The surface that the binder covers on the UPF0342 protein Gferi_26900, from Geosporobacter, is almost entirely helical, with aliphatic and aromatic side chains bordered by charged and polar ones. The binder is a 63-residue miniprotein of three helices, of which the second and third make most of the contacts.

Target sequence: MNIHDYAHQLAKALKNSDEFRQYKRLQAEVQKTPQLKQMIDDFHKRQIELQAAQLSGQTLDQSKTEQIQKLYEVIAKDPMAAEFLHAEIRFSQLIGDVYKIIGEAVDMKDMFS

Starting binder sequence: MLEFLRRFFKSSEDELARSAFELFMEALPEKRAEGDEEGIERVVDYFMPRMFYYAVKAALERQ

In silico complex, binder last:
């Protein structure tokens, strides 16, 4: 079996996984509520921006951290939205596991040094 | 590899993916110029799994 065959098998397994299927089901529900989708997108963008600032050597901004936590709490008052966030974490963890396996095998970090 | 990632994410319709890539491209060169090997590792460890996630998700959704 060549590498392309293994790649197709992996793609099929990911597409059929409980993590991806539940994520897609809840994503479709979130998309029916554009305002909620916008809040979730804003929440993720703020998280990425805060982490990028900290990685650049900026001091942890406690006020922004608290704002992100409060935004999460507002989003999570909708039980469907809370389920979506949990499903998103599980799916991203599954993909992260795949990333680690591949990255350790080919030493991807050296490509950026 | 950075040029490949740039071409892939520049055309992405996922705003979060584009924003993450842009922030990565701001942070990584800064740490490389400083010679901060630990900083490079932290930047890569945070951003690369996220960009990989966005790329895989987009690929699976097209099928």
């Amino acid at each position: 079996m060549n590498i392309h065959d293994y790649a197709h098998q992996l793609a099929k397994a990911l597409k059929n996984s409980d993590e991806f299927r539940q994520y897609k089901r809840l994503q479709a529900e979130v998309q029916k509520t554009p305002q909620l989708k916008q809040m979730i997108d804003d929440f993720h963008k703020r998280q990425i921006e805060l982490q990028a600032a900290q990685l650049s050597g900026q001091t942890l901004d406690q006020s922004k951290t608290e704002q992100i936590q409060k935004l999460y709490e507002v989003i999570a008052k909708d039980p469907m939205a809370a389920e979506f966030l949990h499903a998103e974490i599980r799916f991203s963890q599954l993909i992260g596991d795949v990333y680690k396996i591949i990255g350790e095998a080919v030493d991807m970090k050296d490509m950026f040094s | 590899m950075l040029e490949f990632l740039r071409r892939f994410f520049k055309s992405s319709e996922d705003e979060l993916a584009r924003s993450a890539f842009e922030l990565f491209m701001e942070a990584l060169p800064e740490k490389r110029a400083e010679g901060d090997e630990e900083g490079i590792e932290r930047v890569v460890d945070y951003f690369m799994p996220r960009m990989f996630y966005y790329a895989v998700k987009a690929a699976l959704e097209r099928q």

All structures and effects on binding described here are a computational model's estimates, presumably sensible but never measured. Each trial mutates the incumbent, the best design so far, and is judged against it.

Trial 1 makes P49I and L60F in helix 3 and is predicted to impair binding severely. Like the proline, Ile49 lies against target Tyr99, and Phe60 meets the same target residues as the leucine: Leu14, Lys15, Phe20 and Phe91. Farther away, binder Phe24 gains contacts while binder Leu23 loses target Ile48. The larger side chains may shift the binder, but the local contacts do not explain the loss.

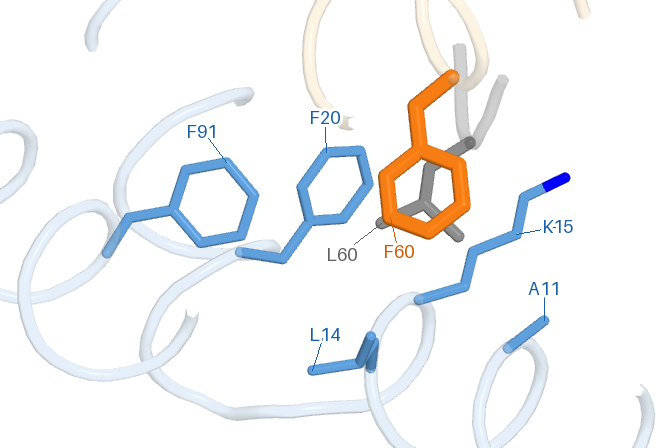
L60F beside target Leu14, Lys15, Phe20 and Phe91, with the old side chain gray, the new one orange and target residues blue. These views use one predicted model apiece and draw its polar contacts as dashes; the discussion ignores those that don't recur across predictions.

Trial 2 combines F52M, K57Q and L60Q, which are predicted to diminish binding greatly. In the incumbent's helix 3, Phe52 covers target Ile95, Val98 and Tyr99, Lys57 hydrogen-bonds to target Tyr23, and Leu60 occupies a largely nonpolar site. The mutant cannot be placed reliably on the target. Losing a ring and putting an amide among hydrophobic groups are both plausible costs.

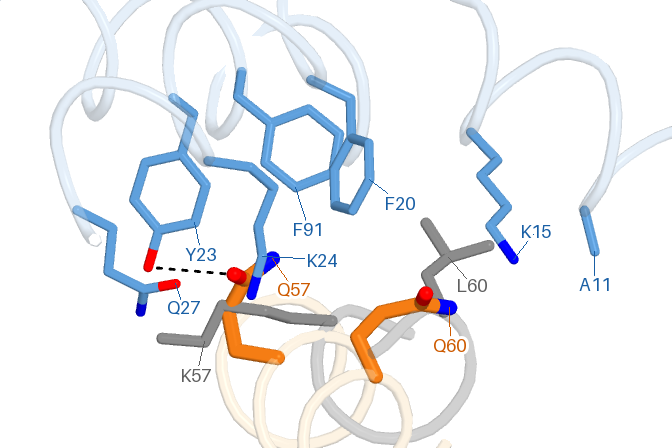
L60Q and K57Q with target Lys15, Phe20, Tyr23 and Phe91.

In trial 3, M1L and L23K are predicted to leave binding about the same, so the incumbent stays. At the binder's N-terminus, leucine takes over methionine's contacts with target Met111 and Phe112. In helix 2, Leu23 touches target Ile48, Glu49 and Ala52, whereas Lys23 keeps only Ala52. The lost packing appears dispensable in this pairing.

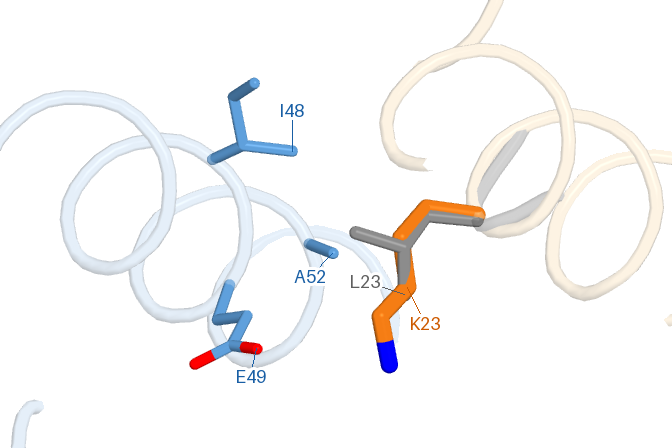
L23K with target Ile48, Glu49 and Ala52.

Trial 4 introduces Y46H and E61Y into helix 3, a pair predicted to impair binding. The smaller His46 retains target Leu55 but loses Gln51. Binder Tyr61 spreads over target Phe20, Tyr23, Lys24 and Gln27 and preserves the hydrogen bond to Gln27, yet a neutral ring cannot replace glutamate's salt bridge to Lys24. Binder Glu15 also loses its bridge to target Lys45. The added packing seems insufficient to repay these losses.

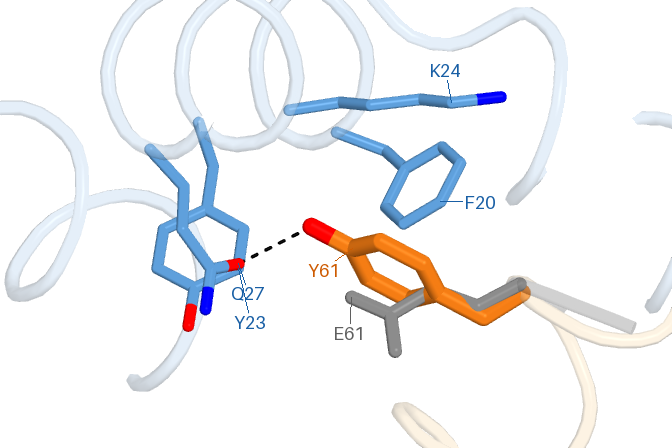
E61Y with target Phe20, Tyr23, Lys24 and Gln27.

The mutations of trial 5, E41D and M48K in helix 3, are predicted to diminish binding sharply. Aspartate, one carbon shorter than glutamate, gives up the salt bridge to target Lys109, and binder Asp45 loses its own bridge to that lysine. Binder Lys48 keeps methionine's contacts with target Tyr99 and Phe112 and adds a hydrogen bond to the backbone of target Met108. Even so, a charge may be costly in such nonpolar surroundings.

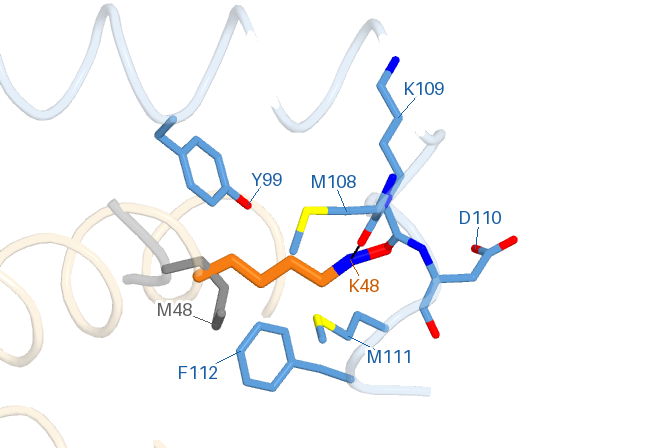
M48K with target Tyr99, Met108, Lys109 and Phe112.

Trial 6 pairs L23E in helix 2 with D45A in helix 3 and is predicted to impair binding. Binder Glu23 still touches target Ile48 and Ala52 but parts from the like-charged Glu49. Binder Ala45 has no carboxylate to offer target Lys109. Trial 3 suggests some tolerance at position 23, so the missing salt bridge is a reasonable suspect, although repulsion between the glutamates could also contribute.

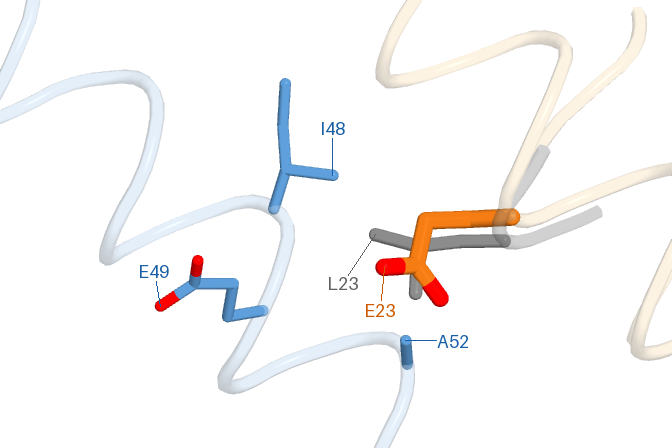
L23E with target Ile48, Glu49 and Ala52.

In trial 7, R50Q and Y53L in helix 3 are predicted to diminish binding. Neither residue at position 50 holds a persistent contact, and Leu53 meets target Phe91, Ser92 and Ile95 just as the tyrosine does. Elsewhere, binder Arg32 loses its hydrogen bond to the backbone of target Phe112, and binder Leu60 leaves target Leu14. At position 53, leucine may cover the patch less fully than a broad ring.

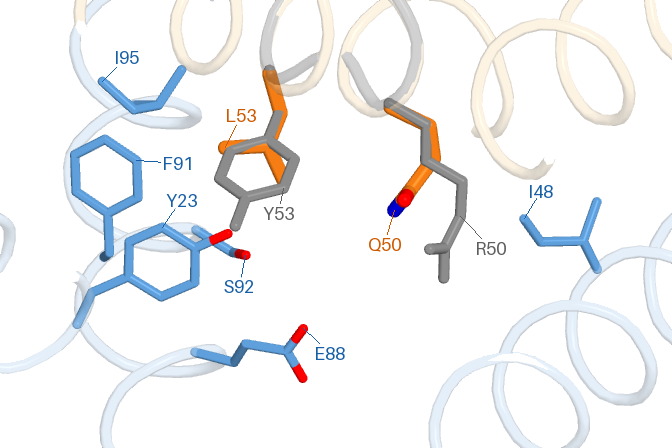
Y53L and R50Q with target Ile48, Phe91, Ser92 and Ile95.

Trial 8 makes D45R, R50P and Y53F, together predicted to impair binding greatly. No dependable arrangement of the complex emerges, so only the old contacts offer clues. Binder Arg45 puts a positive charge where aspartate pairs with target Lys109, and a second proline directly after binder Pro49 probably distorts helix 3. Y53F removes only a hydroxyl, but its effect cannot be separated.

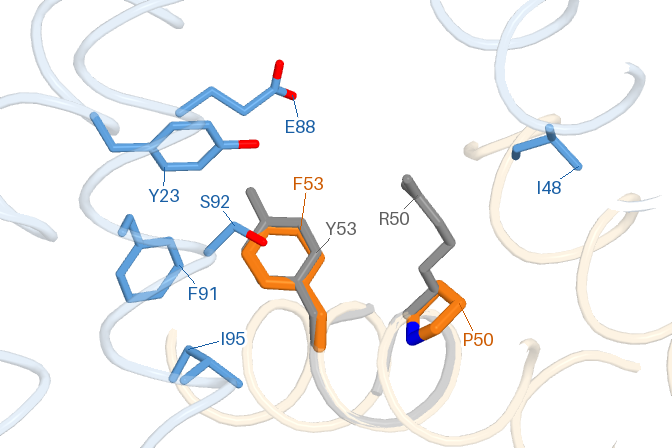
Y53F and R50P with target Ile48, Phe91, Ser92 and Ile95.

L28I in helix 2 and P49N in helix 3, the mutations of trial 9, are predicted to diminish binding severely. Unlike the leucine, Ile28 makes no lasting contact with target Phe112, while Asn49 remains against target Tyr99. Binder Leu2 and Phe24 also leave Phe112, with Phe24 moving onto target Ala52 and Leu55. The likely cost is a loosened hydrophobic cluster around that target ring, and either mutation could be responsible.

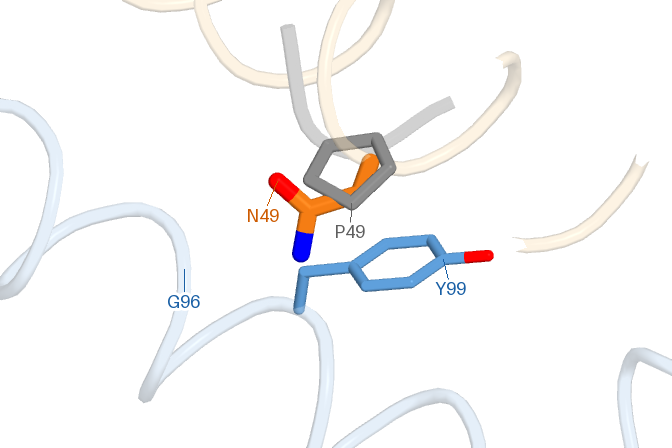
P49N with target Gly96 and Tyr99.

Trial 10 joins E41Y to Y53L and is predicted to impair binding heavily. The binder's placement becomes uncertain. Tyrosine cannot reproduce the salt bridge from binder Glu41 to target Lys109, and Y53L removes the ring lying on target Phe91 and Ile95. The milder outcome of trial 7, which shares Y53L, suggests that E41Y adds a penalty, although that trial also contains R50Q.

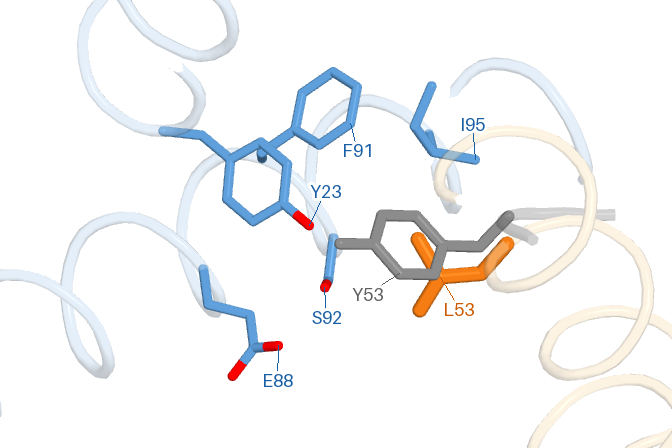
Y53L with target Phe91, Ser92 and Ile95.

In trial 11, K31L, V43L and L60Y are predicted to diminish binding greatly. Leu31 in helix 2 loses lysine's hydrogen bond to the backbone of target Leu55, while Leu43 in helix 3 turns a glancing contact with Leu55 into packing. Binder Tyr60 keeps only target Phe20 of leucine's partners, and binder Phe52 comes away from target Ile95 and Val98. Taken with trial 1, this hints that position 60 accommodates a ring poorly.

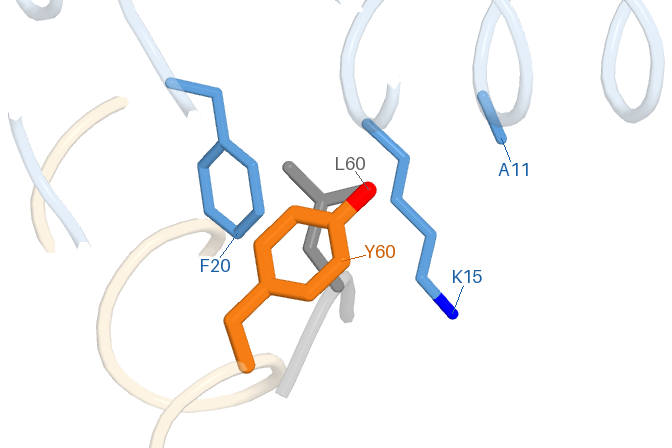
L60Y with target Ala11, Lys15 and Phe20, the old binder superimposed on the new pose.

Trial 12 brings together L16K, E41Y and V43Y, a set predicted to impair binding severely. The model finds no convincing fit. In helix 2, lysine replaces a leucine resting on target His44 and Lys45, where a positive charge may be repelled. In helix 3, Tyr41 removes an acidic partner of target Lys109, and Tyr43 adds considerable bulk where valine only grazes target Leu55.

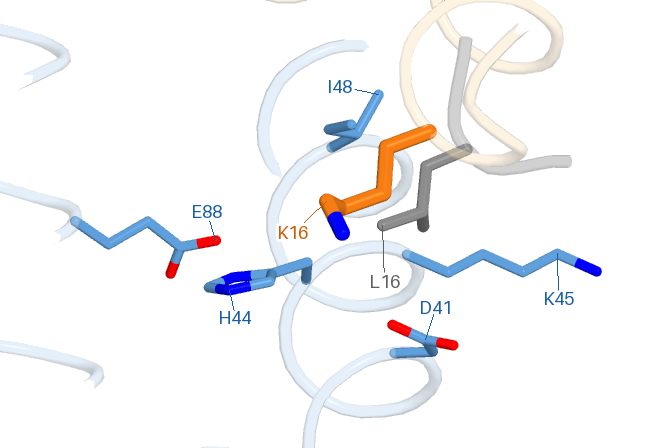
L16K with target Asp41, His44, Lys45 and Ile48.

Trial 13 makes E15S in helix 2 and V44L in helix 3 and is predicted to improve binding. Ser15 gives up glutamate's salt bridge to target Lys45. The longer Leu44 keeps valine's contact with target Phe112 and also reaches Lys109, while binder Leu5 gains target Phe112 and binder Met48 gains target Met108. Fuller packing, perhaps helped by leucine's preference for helices, may outweigh the lost charge pair. Both mutations enter the incumbent.

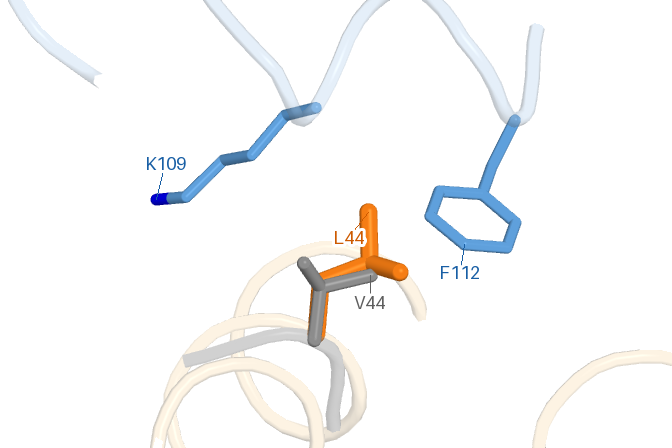
V44L with target Lys109 and Phe112.

In trial 14, L2A, Y46S and P49W are predicted to diminish binding drastically. The new contacts are unknown because the modelled complex is unreliable. Two mutations trim packing groups: Leu2 in helix 1 rests on target Phe112, and Tyr46 in helix 3 on target Gln51 and Leu55. The third puts a bulky indole where compact proline meets target Tyr99, possibly crowding it.

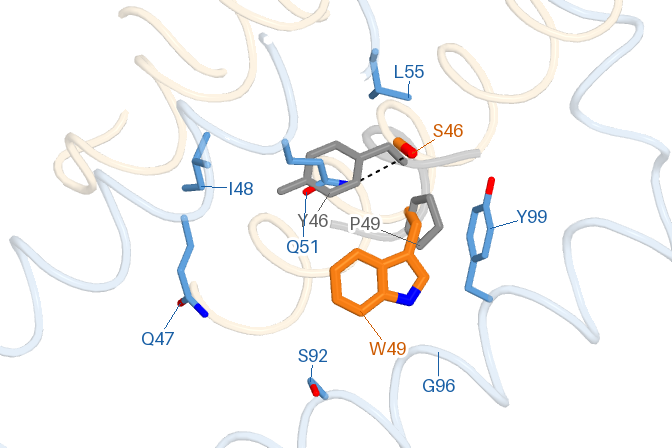
Y46S and P49W with target Gln51, Leu55, Gly96 and Tyr99.

Trial 15 combines L16H, F24W and Y46Q and is predicted to impair binding greatly. No trustworthy pose results. Histidine and glutamine bring more polar groups to positions that pack against target His44 and Leu55, respectively, while tryptophan enlarges the helix 2 ring beside target Phe112. Every replacement of binder Tyr46 so far accompanies a decline, though none is tested alone.

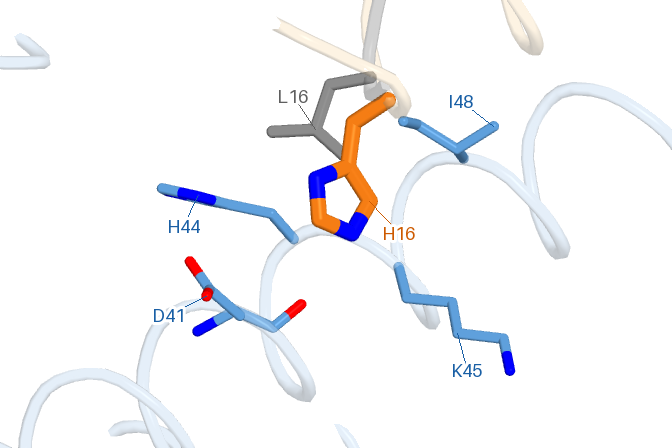
L16H with target Asp41, His44, Lys45 and Ile48.

The mutations of trial 16, S19F and E30R in helix 2, are predicted to boost binding. Where serine only brushes target Lys45, Phe19 lies against both Lys45 and Glu49, whose carbon stems can support a ring despite their charged tips. Arg30 loses glutamate's faint contact with target Ser56. Binder Arg50 gains target Ile48, while binder Lys31 loses its hydrogen bond to target Leu55. The new ring is a plausible but unisolated contributor, and both mutations are carried forward.

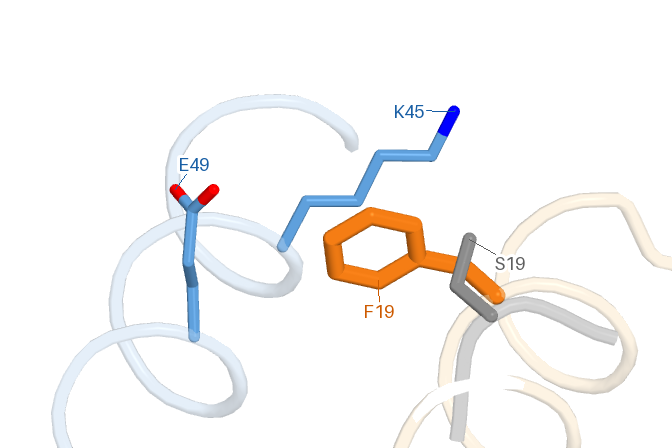
S19F with target Lys45 and Glu49.

Trial 17 places L16V, A27V and R30Q along helix 2 and is predicted to improve binding. Val16 retains target His44 and Lys45 and exchanges Ile48 for Asp41. Binder positions 27 and 30, previously without stable contacts, now engage: Val27 nestles against target Ala52, Leu55 and Ser56, and Gln30 hydrogen-bonds to the Ser56 backbone. Binder Ser15 also gains a hydrogen bond to target Lys45. The helix appears better seated along its length, and all three mutations are kept.

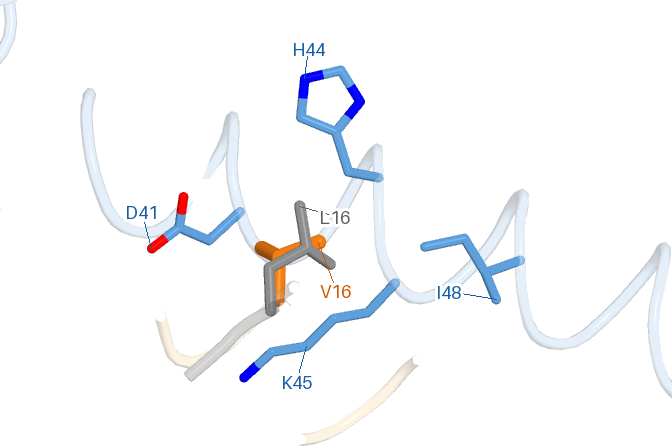
L16V with target Asp41, His44, Lys45 and Ile48.

This incumbent is the best design overall. Relative to the start it carries E15S, L16V, S19F, A27V, E30Q and V44L, which together are predicted to boost binding greatly.

Final binder sequence: MLEFLRRFFKSSEDSVARFAFELFMEVLPQKRAEGDEEGIERVLDYFMPRMFYYAVKAALERQ

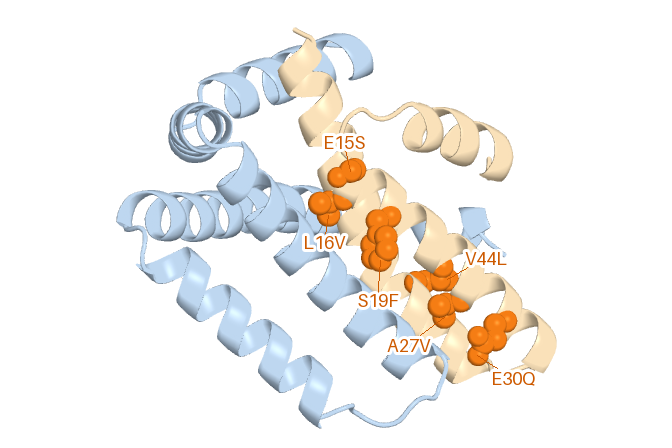
The final complex, with the target pale blue, the binder pale orange and side chains that differ from the start shown as orange spheres.

The predictions favor a binder whose third helix supplies a long, mostly nonpolar face. Binder Leu44 and Met48 cover target Phe112, helped by Leu2 and Phe24 from the other helices. Compact Pro49 and aromatic Phe52 and Tyr53 lie along the target stretch from Phe91 to Tyr99, binder Tyr46 covers target Leu55, and aliphatic Leu60 fits beside target Phe20 and Phe91. Acids at binder positions 41 and 45 pair with target Lys109, and another at 61 pairs with target Lys24. On helix 2, the favored combination is a small polar residue at 15, compact hydrophobic ones at 16 and 27, a ring at 19 and a hydrogen-bonding amide at 30.

Because every trial changes several residues, the cautions are inferences. The predictions disfavor designs with rings or a polar amide at binder position 60, lysine at 16 or 48, replacements for Tyr46, Pro49 or Tyr53, or proline at 50. They likewise disfavor those that break the salt bridges to target Lys109 or strip the packing from target Phe112.